A glutamate on a helix sits in the middle of this binding site, with small and nonpolar side chains to one side and a loop to the other. The target is the HPr domain of DhaM, the phosphoryl donor subunit of the PEP-dependent dihydroxyacetone kinase of Pantoea ananatis, and the binder is a 120-residue nanobody. Every structure and outcome here comes from computation, and none from measurement.

Target sequence: ARSVTVTIRNHHGLHVRPASRLVAALAGMNADLVLEKQGQCVKPDSLNQIALLQVRCHDAVTLSASGPDAERALAAFESLAAEDFGEH

Starting nanobody: QLQLVESGGGLVQPGGSLRLSCEASGFPVEFFSMGWYRQAPGKQRELVAYIPLFGKPNYADSVKGRFTISRDNAKNTVYLQMNSLRPEDTAIYYCAKLRARDERVTVDYWGKGTPVTVSS

A model of the two together, with the target as the first chain:
Amino acid sequence: ARSVTVTIRNHHGLHVRPASRLVAALAGMNADLVLEKQGQCVKPDSLNQIALLQVRCHDAVTLSASGPDAERALAAFESLAAEDFGEH
Amino acid sequence: QLQLVESGGGLVQPGGSLRLSCEASGFPVEFFSMGWYRQAPGKQRELVAYIPLFGKPNYADSVKGRFTISRDNAKNTVYLQMNSLRPEDTAIYYCAKLRARDERVTVDYWGKGTPVTVSS
Repeated sequence: ARSVTVTIRNHHGLHVRPASRLVAALAGMNADLVLEKQGQCVKPDSLNQIALLQVRCHDAVTLSASGPDAERALAAFESLAAEDFGEH
Repeated sequence: QLQLVESGGGLVQPGGSLRLSCEASGFPVEFFSMGWYRQAPGKQRELVAYIPLFGKPNYADSVKGRFTISRDNAKNTVYLQMNSLRPEDTAIYYCAKLRARDERVTVDYWGKGTPVTVSS
């Protein structure tokens, strides 16, 4: 498995809109995905799962991926985070 | 392993049209902001158009209404349709992988460029 860690800069963390954009970007990928914060892990396949991590501004979050679409999933995650999931 | 290959440049008369293509490899254009820059002789490279990850395409004032940026995620390709070309559009055109944040655009990776000459 490969992983990428990003720091979340969204003022309200991974709340509904950024979390929805992350779920949508990862949807349908042929990969086993795990999203982690400080040792707590979820599958990033729904808003409710991501909400369990209670991601805040400045939190470090890691996506781990394995499978045929692993590199594609990691690229999407890193790109979304680099642009604050489209929020300003 | 990242590569951006531009094509479609050439010589065209004023008022003519060209369609530039930028085929990406090593990353999916679907999940990145992408854009076109140009550099005229003796001038600095300038942003022409970009298509952000979220939201509408953006254009330089000098090309609004004449140029259209688009992408085809299935072909992993970004296009610049250039209509009503003018001599001042003469430049080397570069595809770029971008990052757009806090209303700033920075370039992560440049293509090799394709020359466009608009001349009688």

Numbering is sequential along each chain, with no antibody scheme. The glutamate is target E83, which initially hydrogen-bonds to binder S33 in CDR1 and the backbone of binder A100 in CDR3. Each mutant is compared with the parent, meaning the best design so far.

## Position 32

Q: What does F32→Y in CDR1 do?

A: It makes the nanobody less likely to bind, by the model. Binder F32 rests against target S79, and tyrosine adds only a hydroxyl. That polar group may fit poorly beside the helix, but the mutant has no reliable pose to confirm this.

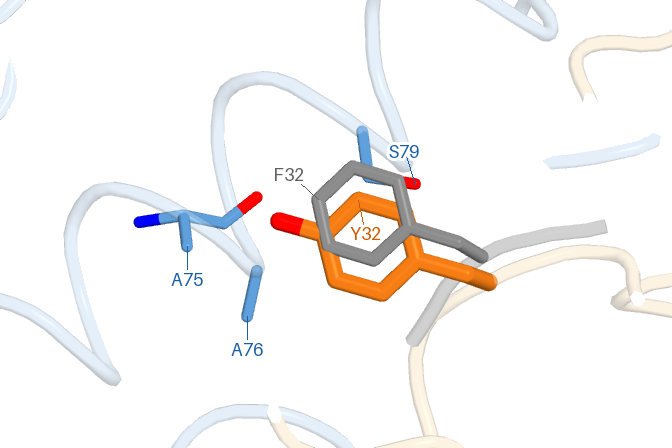
F32→Y near target A75, A76 and S79, with the old side chain gray, the new one orange and target residues blue. These views use one predicted model apiece and draw its polar contacts as dashes; the discussion ignores those that don't recur across predictions.

## Positions 32, 56 and 103

Q: What if F32→Y comes with K56→G and E103→G?

A: Predicted binding is again less likely than for the parent. Binder K56 has no stable partner, and binder E103 only grazes target H88. The mutant cannot be placed with confidence, so we learn only that the glycines do not rescue the tyrosine.

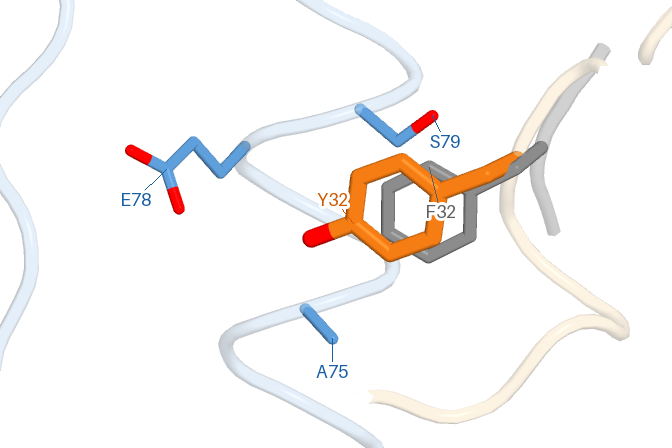
F32→Y with target A75, E78 and S79.

## Positions 32, 33 and 54

Q: How does F32→Y fare alongside S33→K and F54→V?

A: The model finds this mutant far less likely to bind, and its pose is uncertain. In the parent, binder S33 hydrogen-bonds to target E83, while binder F54 lies against target R21, F85 and G86. Lysine may be too long and valine too small, but their effects cannot be separated.

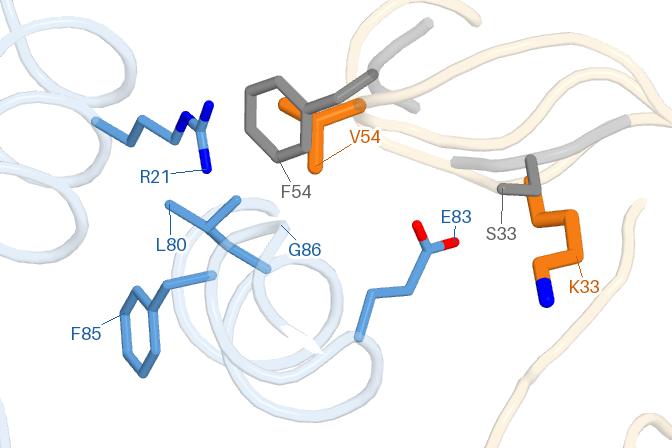
F54→V and S33→K with target R21, L80, E83, F85 and G86.

## Position 101

Q: What follows from R101→Y in CDR3?

A: Binding becomes far less likely, by the model. Binder R101 touches target R9 and D84. Tyrosine removes a like charge beside R9, but also a positive charge beside acidic D84, which may matter more. No dependable pose emerges, and the starting design remains the parent.

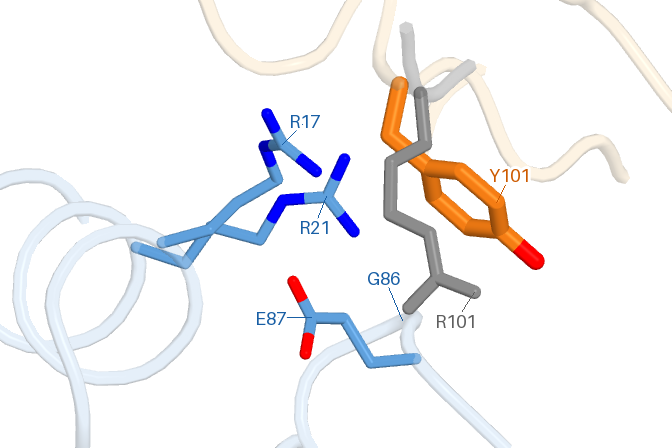
R101→Y, with the old binder laid onto the new pose, near target R17, R21, G86 and E87.

## Positions 56, 100 and 102

Q: What happens with K56→G, A100→I and D102→R together?

A: This mutant is far more likely to bind, by the model, and becomes the parent. Binder D102 forms a salt bridge with target R9 but sits near the like charge of target D84. Its replacement, R102, lies against target H88, while binder R101 gains a salt bridge to D84 and binder P28 meets target A75. Binder position 100 keeps its backbone bond, and position 56 still lacks a partner. Relief of repulsion is plausible, though no single mutation can take the credit.

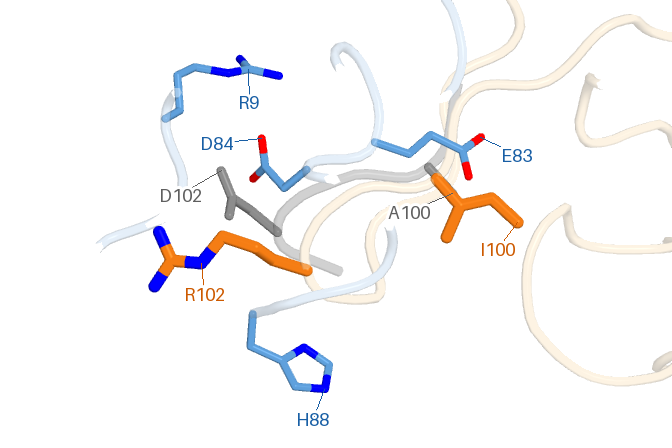
D102→R and A100→I with target R9, E83, D84 and H88.

## Position 33

Q: How does the new parent respond to S33→H?

A: Its predicted chance of binding falls sharply. The small serine hydroxyl hydrogen-bonds to target E83. Histidine can also donate a hydrogen bond, but its ring may not fit here. With no trustworthy pose, crowding remains an inference.

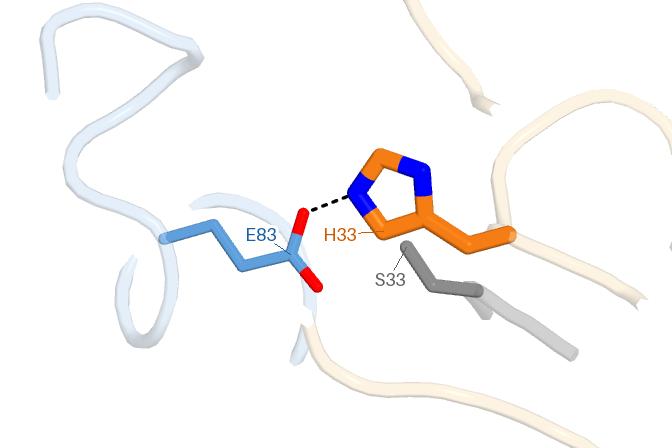
S33→H with target E83.

## Positions 99, 100 and 101

Q: What comes of R99→K, I100→N and R101→W?

A: The model rates binding far less likely and settles on no clear pose. In the parent, binder R99 touches target A82, the I100 backbone bonds to target E83, and R101 pairs with target D84. Tryptophan cannot make that salt bridge, although all three mutations may contribute.

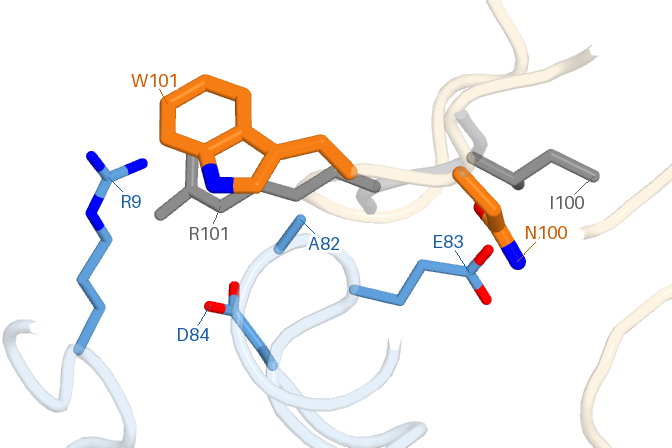
R101→W and I100→N with target R9, A82, E83 and D84.

## Position 55

Q: What does G55→D in CDR2 do?

A: The mutant is slightly more likely to bind, by the model, and D55 is carried forward. The glycine has no lasting contact, whereas the aspartate just brushes target H88. A weak polar attraction is possible, but so light a touch explains little.

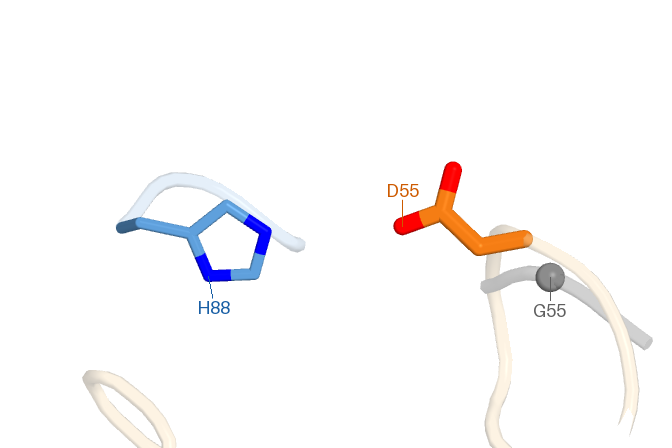
G55→D with target H88.

## Position 101 again

Q: How does R101→W fare on its own?

A: Modelled binding is far less likely. Tryptophan still lies against target R9, but the salt bridge to target D84 becomes a hydrogen bond, and binder L53 loses target L80. Together with the tyrosine result, this suggests that an aromatic ring cannot replace arginine's charge and shape here.

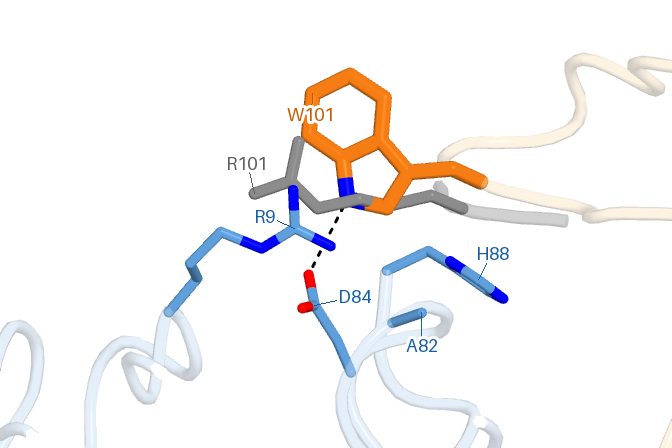
R101→W with target R9, A82, D84 and H88.

## Position 100

Q: What if I100→A restores the starting residue?

A: The nanobody is then less likely to bind, by the model. The backbone bond to target E83 survives, but binder F54 loses target L80 and binder R99 loses target A82. Isoleucine may therefore help indirectly, by supporting the shape of the binding loops.

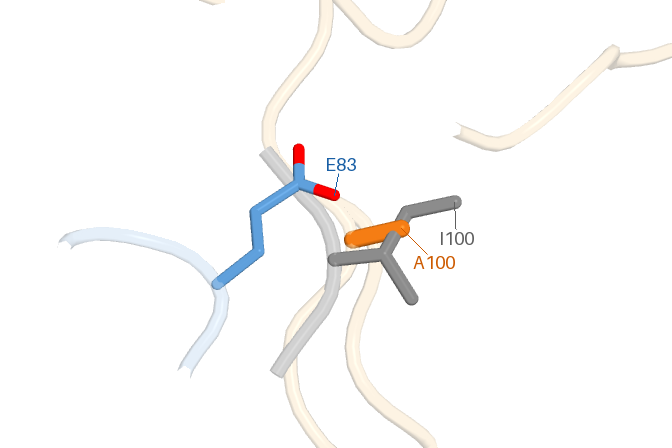
I100→A with target E83.

## Positions 53, 54 and 103

Q: What is the effect of L53→R, F54→D and E103→V?

A: The computed likelihood of binding drops steeply. Binder R53 adds hydrogen bonds to target S79 and the backbone of target A76, and binder D54 forms a salt bridge with target R21. However, the phenylalanine's packing against target L80, F85 and G86 is gone, as is the light touch of binder position 103 on target H88. The new polar bonds probably fail to repay the lost packing.

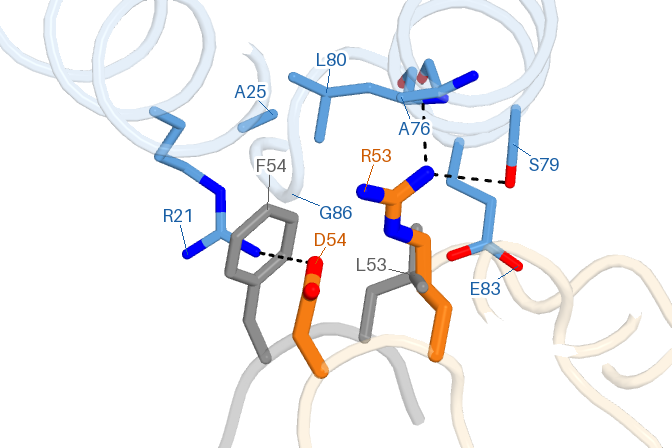
L53→R and F54→D with target R21, A25, A76, S79, L80, E83 and G86.

## Positions 31, 101 and 103

Q: Where do F31→W, R101→K and E103→W lead?

A: They give a mutant far less likely to bind, by the model. Binder W31 keeps the phenylalanine's contacts, and W103 finds no stable partner. Binder K101 retains the salt bridge to target D84 but no longer packs against it or target R9. Charge alone may be insufficient there, though the tryptophans could share the blame.

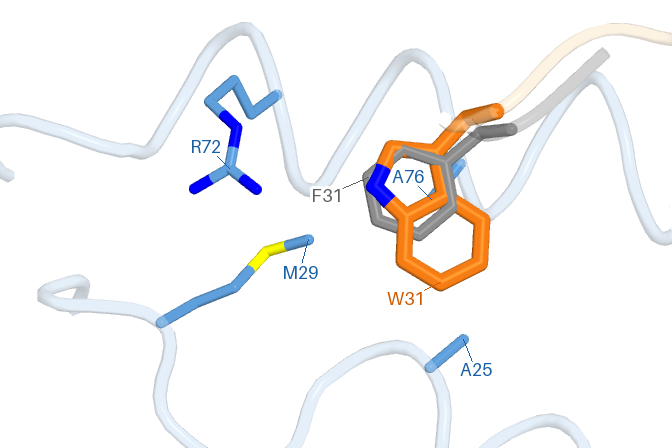
F31→W with target A25, M29, R72 and A76.

## Positions 98, 100 and 102

Q: What about L98→I, I100→V and R102→G?

A: The model judges binding less likely. Binder positions 98 and 100 meet target E83 as before. In this parent, R102 pairs with target D84 and lies against target H88, whereas glycine offers only a backbone bond to H88. Losing the arginine or loosening the loop could explain the decline.

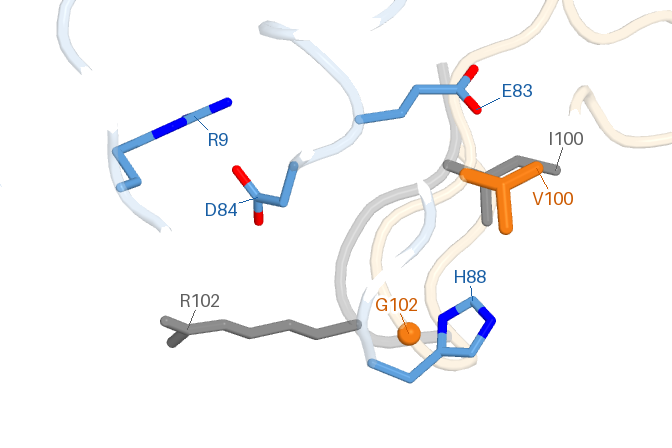
R102→G and I100→V with target R9, E83, D84 and H88.

## Positions 28, 32 and 103

Q: How do P28→W, F32→L and E103→H fare together?

A: Binding is more likely, by the model, and all three pass into the parent. Binder P28 touches only target A75, while W28 spreads across target E71, R72 and A75. Binder H103 sits more fully against target H88, and binder L32 only skims target S79. Added packing at both edges of the site may account for the gain, but no mutation is tested alone.

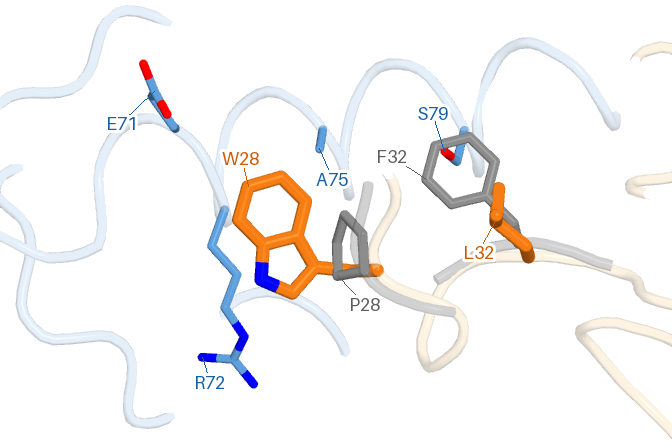
P28→W and F32→L with target E71, R72, A75 and S79.

## Position 54

Q: What does F54→Q do?

A: It leaves the nanobody far less likely to bind, by the model. Glutamine hydrogen-bonds to target R21, H88 and the G86 backbone, but loses the ring's contacts with target L80 and F85. This patch seems to need a large nonpolar side chain, which also fits the mutants carrying valine or aspartate here.

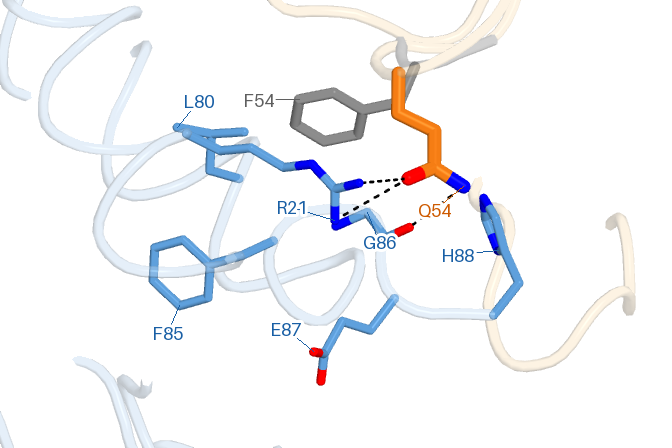
F54→Q with target R21, L80, F85, G86, E87 and H88.

## The design and its target

The best design carries P28→W, F32→L, G55→D, K56→G, A100→I, D102→R and E103→H. By the model, it is far more likely to bind than the start, and its interface is predicted with confidence.

Final nanobody: QLQLVESGGGLVQPGGSLRLSCEASGFWVEFLSMGWYRQAPGKQRELVAYIPLFDGPNYADSVKGRFTISRDNAKNTVYLQMNSLRPEDTAIYYCAKLRIRRHRVTVDYWGKGTPVTVSS

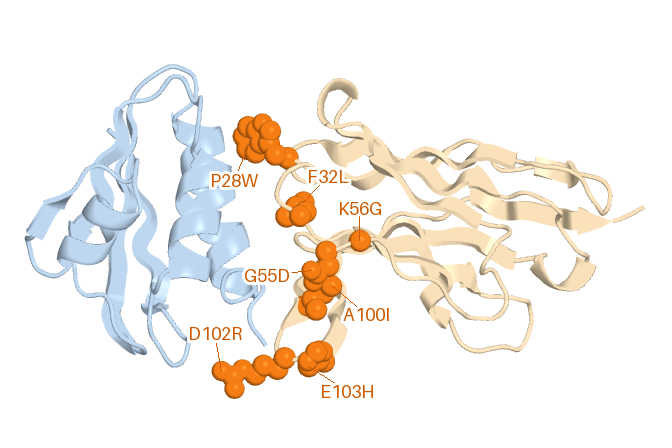
The whole final complex, with the target pale blue, the binder pale orange and side chains that differ from the start as orange spheres.

Around target E83, the predictions favor a small hydrogen-bonding serine at binder position 33 and a backbone bond from position 100, where isoleucine outranks alanine. Near target D84 and H88, they favor arginine at binder position 101 and, on evidence from combined mutations, R102 and H103.

They also favor nonpolar cover, with binder L53 on target L80 and binder F54 across target R21, L80, F85 and G86. Further along the helix, the best design places binder W28 and F31 around target R72, A75 and A76, while binder E30, never varied, pairs with R72.

The predictions argue against tyrosine at binder position 32, bulk at 33, aromatic rings at 101 and polar replacements at 54, even when those replacements add hydrogen bonds or a salt bridge.